# An antibody Fv against a DUF1810 protein

A proline in a short loop between two helices sits at the center of this site on a bacterial DUF1810 domain-containing protein. The binder is an antibody Fv, numbered sequentially along each chain. Every binding verdict here rests on a computed assessment of a predicted structure, and nothing is measured.

Target: MWYEKIYMVDYKLQRFLDAQQGVYNQALAEVKNGKKYSHWIWYIFPQLKGLGMSYNSQYYGICGKEEAEAYLAHPILGVRLREITTVFLQLKGKTAVDVFGGLDAMKVLSCMTLFNEVASDDLFQKVIDLYFQGRLDETTKKILNKY

Starting design: VH: DVQLQESGPSLVKPSQTLSLTCSVTGDSITRQFWSWIRKFPGNRLEYMGFVFSKGKFFYNPSLKSRISITRDTSKNQYYLDLNSVTTEDTATYYCANHSGDYWGQGTLVTVSA VL: DIVLTQSPATLSVTPGNSVSLSCRASQSVSNYLHWYQQKSHESPRLLIKYASQRLSGIPSRFSGSGSGTDFTLSINSVETEDFGMYFCQQVVTLLVTFGGGTKLEIK

Backbone model:
């Protein structure tokens, strides 16, 4: 049952793999150095669909819990998200706004809130606690609760 | 360093269940995706599936009704069960992490009456 | 599903010569293509990730190229330790797939 749902959404995840090609290592290096300079937030820290109106917010929007689970189950995408999230968690003396800027810091919170709902560990909750005072993205929670 | 070791029977009769264990040392199995891959006579490799957390797995659709991959975090082991085997299931079975950095030595399982 | 076709099936080469091994995907995999080496009685060994990224400890005579559907593993000046099987693997889908392999053997 669960893996059948995951298999059905697997095909849609290629949009993230394509967008991350040649970009992921740059994004990882920028986060390691404490400052995002390039434009990659939507497909490196994915958010739930329905939070933004831009082309990228729509195209890279995660459609629900099943797609978020498939994303984390994906051995490339899930590993990358956990890696860059761990690097962000380990930064010293930085706020989320210092690293991402105000708008993108809120997209990171939305991403952490979404994947915390489907993760079996506490990595994403640790980021929420450290950088966002434990405050979840309530819009993401509301949209997820509709389903 | 992470090390993987397959263990289990080398001979299984048709219609029985093939059960293998992968013992992992050097890291917790909760930190990665853990796979079973098999190599048939004639050198064809088949990806069988993976597990990465309790109750979270993906199976090759061709094996879906017959395969189960589970883990025991207290023993730092994960397992393959393949039901209703036939001689077509004769292969060398490998455990590996999904990224392919660490592989077990492989264990030959022969299915024969 | 994504089918990977490797050619040739067998490649005979005199040590010191250079070779190219082909992997063709049935649909685009971007750069999400890995190469493995498997010597007799050993487990597969990852050589190249993401079409062209050689892993630490892999000799510089190995190089990978290509994107989309056509990929090549090149070995400059083949050494006797290089003989064995070579497999490509796509990692775009949850069901990862392997090519059928190329056997590199001494001429």
């Amino acid at each position: 049952m669960w893996y059948e749902k995951i298999y059905m959404v697997d095909y849609k995840l290629q949009r993230f793999l394509d967008a991350q090609q040649g970009v992921y290592n740059q994004a990882l290096a920028e986060v390691k150095n404490g400052k995002k300079y390039s434009h990659w937030i939507w497909y490196i820290f994915p958010q739930l669909k329905g939070l933004g109106m831009s082309y990228n917010s729509q195209y890279y929007g995660i459609c629900g819990k099943e797609e978020a689970e498939a994303y984390l189950a994906h051995p490339i995408l899930g590993v990358r998200l956990r890696e860059i999230t761990t690097v962000f968690l380990q930064l010293k003396g930085k706020t989320a706004v210092d690293v991402f800027g105000g708008l993108d810091a809120m997209k990171v919170l939305s991403c952490m809130t979404l994947f915390n709902e489907v993760a079996s560990d506490d990595l994403f909750q640790k980021v929420i606690d450290l950088y966002f005072q434990g405050r979840l993205d309530e819009t993401t929670k509301k949209i997820l609760n509709k389903y | 360093d992470v090390q993987l070791q397959e263990s289990g029977p080398s001979l299984v009769k048709p219609s029985q269940t093939l059960s293998l264990t992968c013992s992992v040392t050097g890291d917790s199995i909760t930190r990665q995706f853990w796979s079973w891959i098999r190599k048939f006579p004639g050198n064809r490799l088949e990806y069988m599936g993976f597990v990465f957390s309790k109750g979270k797995f993906f199976y090759n659709p061709s094996l879906k009704s017959r395969i189960s991959i589970t883990r025991d975090t207290s023993k730092n082991q994960y397992y393959l069960d393949l039901n209703s085997v036939t001689t077509e299931d004769t292969a060398t079975y490998y455990c590996a992490n999904h990224s392919g950095d660490y592989w077990g030595q492989g264990t030959l399982v022969t299915v024969s009456a | 599903d994504i089918v990977l076709t490797q050619s040739p099936a067998t490649l005979s080469v005199t040590p010191g010569n250079s070779v190219s091994l082909s992997c063709r995907a049935s649909q685009s995999v971007s750069n999400y293509l890995h190469w493995y080496q498997q010597k007799s009685h050993e487990s597969p060994r990852l050589l190249i990730k993401y079409a062209s990224q050689r892993l630490s400890g892999i000799p510089s005579r190995f190089s990978g190229s290509g994107s989309g559907t056509d990929f090549t593993l090149s070995i400059n000046s083949v050494e006797t330790e290089d003989f064995g099987m070579y497999f490509c693997q796509q990692v775009v889908t949850l069901l990862v797939t392997f090519g059928g392999g190329t056997k590199l053997e001494i001429k």

That proline is the target's P75, flanked by A73, H74 and I76. Each candidate is made from the current lead, the best design so far, and compared with it.

## Around the proline loop

The first candidate has two light-chain edits in CDR-L3, V to F at position 91 and L to Y at position 95. V91 rests against target I76, and L95 only grazes target D10. Computed for this pair: much weaker binding. The model cannot place the antibody reliably. The rings may be too bulky here, though either could be responsible.

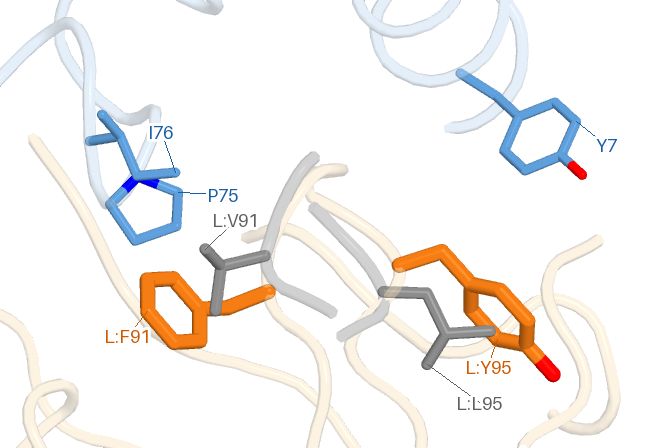
Light-chain V to F at position 91 and L to Y at position 95 near target Y7, P75 and I76, with old side chains gray, new ones orange and target residues blue. Throughout, dashed lines are the polar contacts of just the one model drawn; the description keeps to bonds found in a majority of the models.

The next pairs heavy-chain F to M at position 33 with light-chain L to M at position 94. F33 covers target A73, H74, P75 and V79. L94 lies against target D10 and H74, and its backbone hydrogen-bonds to D10. The way I see it, the prediction is a large loss for binding. No dependable pose emerges. Methionine keeps both positions hydrophobic, so shape may matter at one or both.

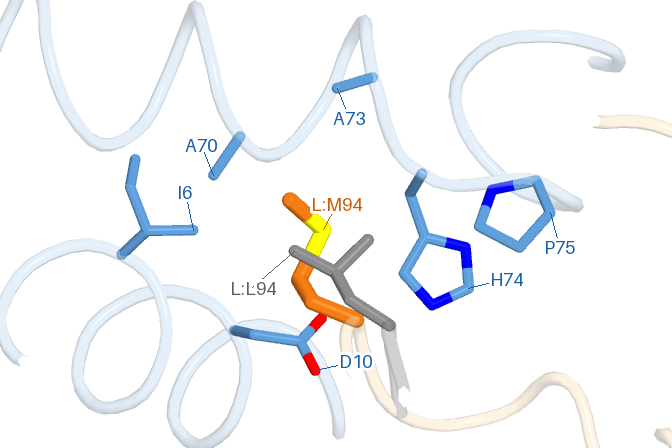
Light-chain L to M at position 94, near target D10, A70, A73 and H74.

Another candidate makes light-chain T to I at position 93 and L to R at position 95. Both old residues brush target D10, and T93 also brushes H74. In this model, the pair appears to leave the binder far worse at binding, with its placement uncertain. Such faint original contacts do not explain the result.

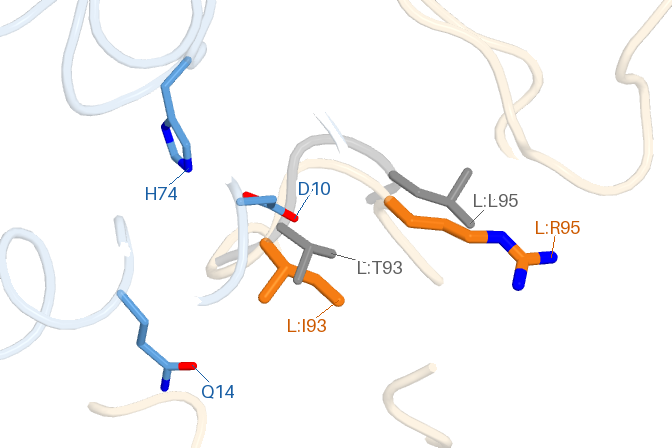
Light-chain T to I at position 93 and L to R at position 95, near target D10, Q14 and H74.

Heavy-chain F to L at position 50 replaces a ring that sits against target A73 and P75. Should this edit be made, recognition of the target is predicted to deteriorate sharply. The complex has no trustworthy pose. Leucine probably cannot match the broad, flat face that phenylalanine offers these small residues.

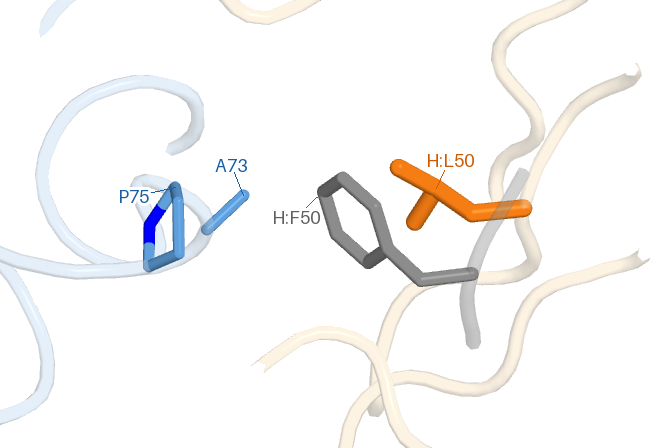
Heavy-chain F to L at position 50, near target A73 and P75.

## The N-terminal helices and the loop's flanks

Two heavy-chain edits come together, F to Q at position 57 and H to T at position 98. F57 leans on target Y3, and H98 on target P75. The modeled complex suggests that the pair tightens binding, and it becomes the current lead.

Q57 only skims target W2 and Y3, and T98 skims A73 and P75. Heavy-chain T30 now reaches target S120, heavy-chain F52 reaches I6, and heavy-chain R31 nears the like-charged K126. Heavy-chain K64 loses its salt bridge to target E4, and light-chain S28 and S30 lose hydrogen bonds to Q14 and D18. Smaller side chains may let the antibody settle differently, but neither edit can be credited alone.

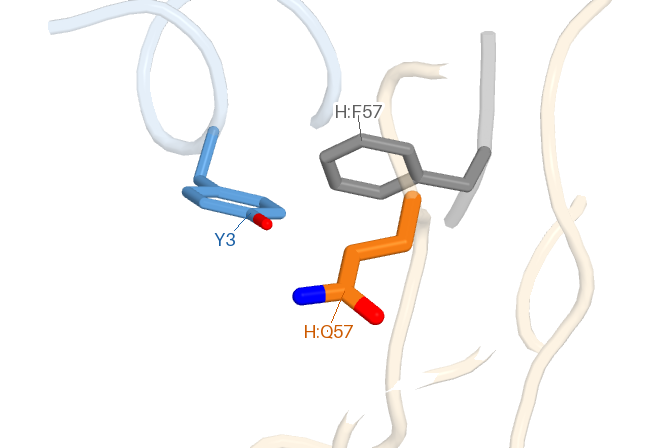
Heavy-chain F to Q at position 57 beside target Y3, with the old binder laid onto the new pose.

The next candidate combines heavy-chain Y to F at position 59 with light-chain Y to L at position 32 and Y to H at position 50. On the target, Y59 touches Y3 and Y50 touches I76. Y32 nestles against L17 and I76 and hydrogen-bonds to R80 and the L17 backbone. Computed for the three edits: far weaker binding, with no settled pose. Leucine cannot supply Y32's side-chain hydrogen bonding, a plausible cause that is not tested alone.

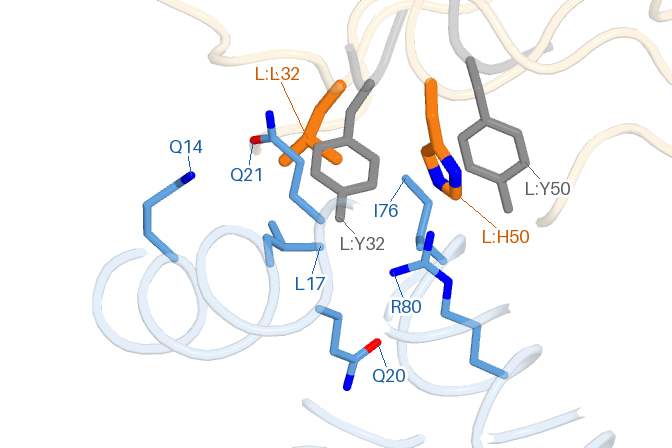
Light-chain Y to L at position 32 and Y to H at position 50, near target L17, Q21, I76 and R80.

Heavy-chain Q to M at position 57 is paired with light-chain L to K at position 94. Q57 grazes target W2 and Y3, while L94 fits among target D10, A70 and H74 and keeps its backbone bond. My reading of the prediction is a large loss for binding. The model finds no convincing arrangement. Lysine might pair with D10, but partly burying its charge could cost more.

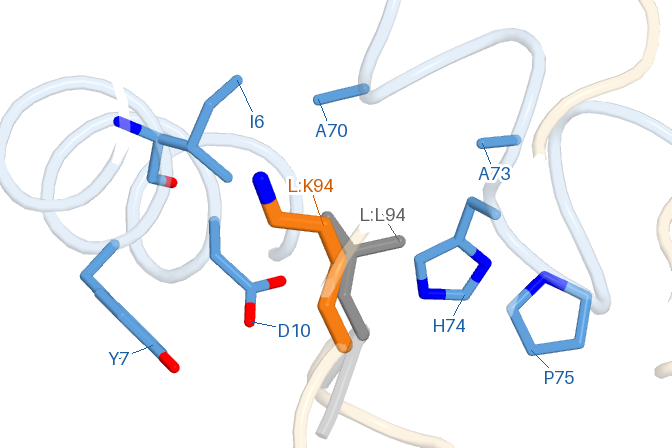
Light-chain L to K at position 94 near target D10, A70 and H74, with the variant laid onto the earlier design's pose.

Next come heavy-chain F to P at position 33, heavy-chain S to L at position 99 and light-chain L to F at position 94. On the target, F33 now touches L72 and A73, S99 brushes P75 and V79, and L94 meets D10, A70 and H74. In this model, the trio appears to leave the binder much worse at binding, and its position is unresolved. Proline could distort the backbone, or either larger side chain could crowd the interface.

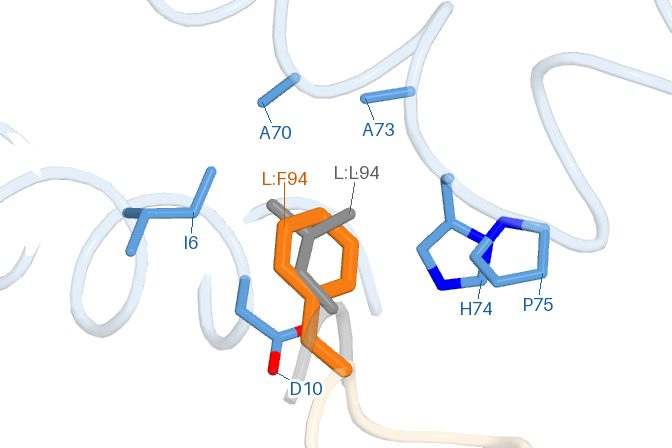
Light-chain L to F at position 94, near target D10, A70, A73 and H74.

## CDR-H1 and the CDR3 loops

Heavy-chain R to D at position 31 reverses a charge. R31 lies near target K126, also positive, and makes a backbone hydrogen bond with target R82. Should this edit be made, recognition is expected to deteriorate greatly. D31 holds no steady contact, and heavy-chain T30 leaves target S120, although light-chain S28 and S30 regain their hydrogen bonds. The nearby target D121 may repel aspartate, so one like-charged neighbor is a poor guide to a mixed surface.

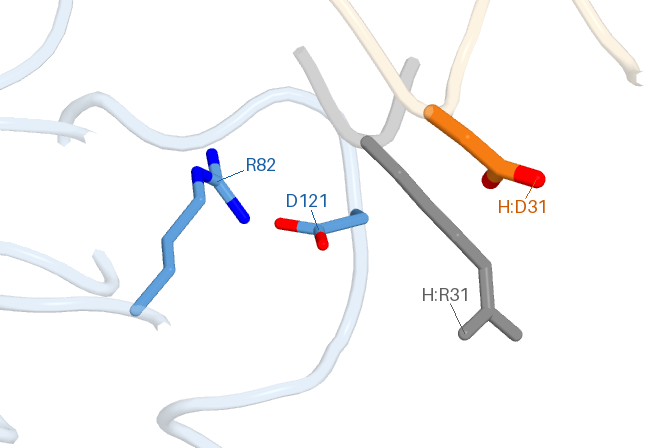
Heavy-chain R to D at position 31, near target R82 and D121.

Heavy-chain S to R at position 99 accompanies light-chain L to Q at position 94. S99 is in slight contact with target P75 and V79, and L94 sits among target D10, A70 and H74. The modeled complex suggests that the pair greatly loosens binding, leaving no credible pose. Both edits bring long polar side chains toward partly nonpolar surfaces, and either may fit poorly.

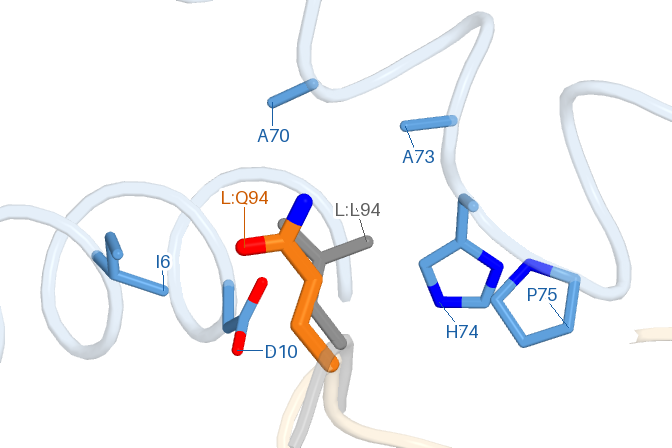
Light-chain L to Q at position 94, near target D10, A70, A73 and H74.

Heavy-chain F to V at position 33 removes the ring lying against target L72 and A73. Computed for this edit: tighter binding, and it becomes the current lead. V33 touches just A73. A compact hydrophobic side chain may let the helix sit closer. The earlier methionine and proline came with other edits, so their own effects remain unknown.

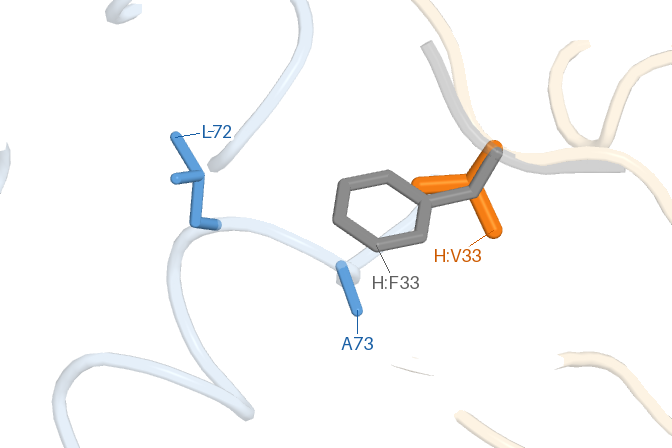
Heavy-chain F to V at position 33, near target L72 and A73.

## CDR-H2 and the light-chain loops

This candidate makes heavy-chain K to R at position 56, light-chain Q to E at position 53 and light-chain V to T at position 96. K56 rests on target W2, while Q53 and V96 lightly touch target N25 and P75, respectively. As I read it, the prediction is a gain for binding, and all three edits enter the current lead.

R56 stays on W2, E53 still only grazes N25, and T96 sits more firmly against P75. Heavy-chain S53 gains a backbone hydrogen bond with target S120. Arginine's flat charged group suits a tryptophan ring, but the gain cannot be assigned to one edit.

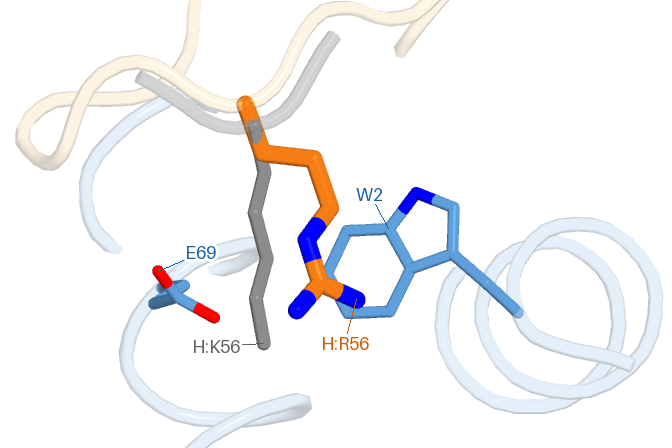
Heavy-chain K to R at position 56, near target W2 and E69.

Light-chain T to I at position 93 now appears alone. T93 skims target D10, H74 and P75. In this model, the edit appears to leave the binder far worse at binding, with no reliable placement. A branched, purely nonpolar side chain may be unwelcome beside D10. This edit could also account for the earlier loss when it was paired with light-chain L to R at position 95.

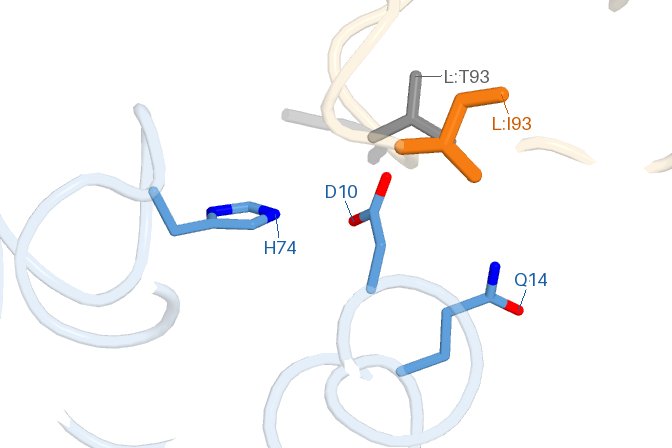
Light-chain T to I at position 93 near target D10, Q14 and H74, with the variant laid onto the earlier design's pose.

Heavy-chain R to G at position 56 comes with heavy-chain Q to I at position 57. R56 lies against target W2, and Q57 makes a backbone hydrogen bond with target Y3. Should both edits be made, recognition is predicted to deteriorate severely. The pose becomes uncertain. Glycine leaves no side chain to cover W2 and may loosen the loop, though isoleucine could contribute.

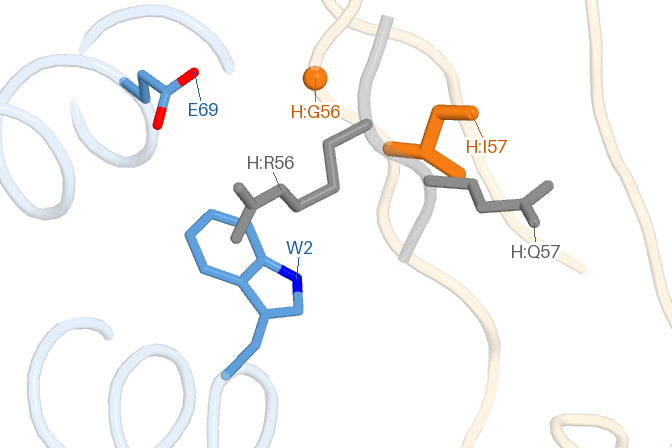
Heavy-chain R to G at position 56 and Q to I at position 57 near target W2 and E69, with the variant laid onto the earlier design's pose.

Light-chain T to K at position 93 again replaces the threonine that skims target D10, H74 and P75. The modeled complex suggests that binding is essentially unchanged, so the current lead stays. K93 settles against D10. Hydrogen bonds appear from heavy-chain Q57 and Y59 to target W2 and Y3, and from light-chain E53 to target N25. Heavy-chain Y59 and light-chain V92 lose their packing against Y3 and Q14. Lysine, like threonine, has a polar group, which may explain why it is tolerated where isoleucine is not.

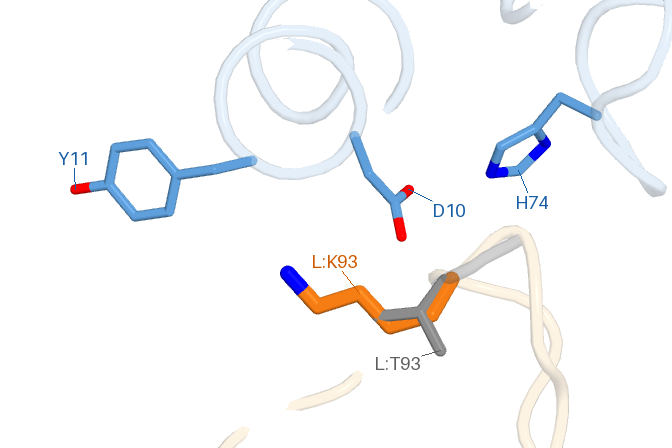
Light-chain T to K at position 93, near target D10, Y11 and H74.

Heavy-chain R to L at position 56 changes the side chain resting on target W2. Computed for this edit: weaker binding. L56 touches both W2 and E69. Heavy-chain F52 gains target L72 but loses W2 and I6, and heavy-chain S53 leaves target A119, while heavy-chain R71 gains a hydrogen bond to S120. A positive side chain probably suits a tryptophan and a glutamate better than leucine does.

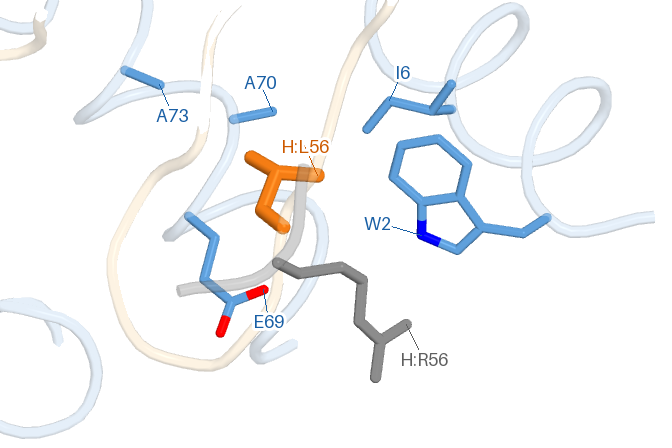
Heavy-chain R to L at position 56, near target W2, I6 and E69.

Heavy-chain F to Y at position 52 is combined with heavy-chain G to P at position 100. F52 sits among target W2, I6, E69, A70 and A73, while G100 has no steady contact. To my eye, the prediction is a large loss for binding.

Y52 keeps only E69 and A73, and P100 still makes no lasting contact. Heavy-chain S53 and K54 lose their contacts with target A119 and S120. New interactions, including heavy-chain K54 bonding to the target E117 backbone and a salt bridge from heavy-chain R56 to target E69, do not compensate. The hydroxyl may push the ring out of its pocket, or proline may reshape CDR-H3.

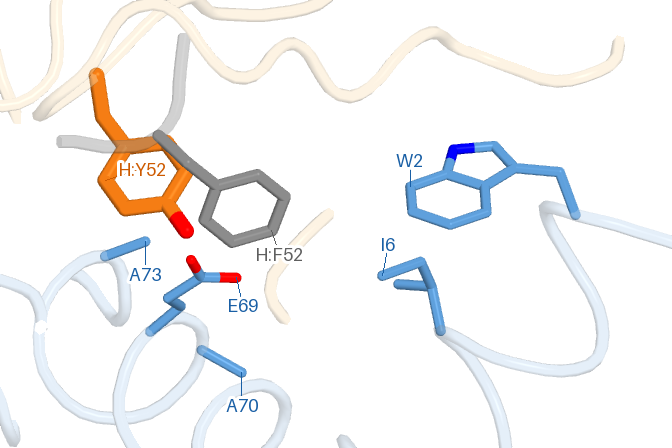
Heavy-chain F to Y at position 52, near target W2, I6, E69, A70 and A73.

## The whole interface

The best design carries heavy-chain V33, R56, Q57 and T98 with light-chain E53 and T96. It is predicted to bind far better than the start, with a confidently modeled interface.

Final design: VH: DVQLQESGPSLVKPSQTLSLTCSVTGDSITRQVWSWIRKFPGNRLEYMGFVFSKGRQFYNPSLKSRISITRDTSKNQYYLDLNSVTTEDTATYYCANTSGDYWGQGTLVTVSA VL: DIVLTQSPATLSVTPGNSVSLSCRASQSVSNYLHWYQQKSHESPRLLIKYASERLSGIPSRFSGSGSGTDFTLSINSVETEDFGMYFCQQVVTLLTTFGGGTKLEIK

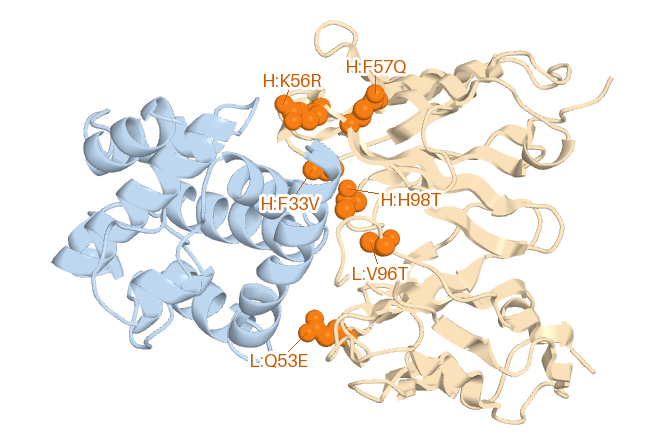
The whole final complex, with the target pale blue, the binder pale orange and side chains that differ from the start as orange spheres.

The predictions favor close, mostly nonpolar cover over target A73 to I76. Heavy-chain F50 supplies a ring that leucine cannot replace, while heavy-chain position 33 does better with a compact valine. Heavy-chain T98 and light-chain V91 and T96 surround P75.

Near target W2 and I6, they favor heavy-chain F52 and a positive residue at heavy-chain position 56. Heavy-chain S53 and K54 hydrogen-bond along target V118 to S120, and heavy-chain position 31 prefers arginine to aspartate.

On the light chain, they favor Y32 bridging target L17 and R80, L94 between target D10 and H74, and threonine or lysine at position 93. The evidence for heavy-chain F52 and light-chain Y32, V91 and L94 comes only from combined edits, so it is less certain. The clearest things to avoid are leucine at heavy-chain position 50 or 56, aspartate at heavy-chain position 31 and isoleucine at light-chain position 93.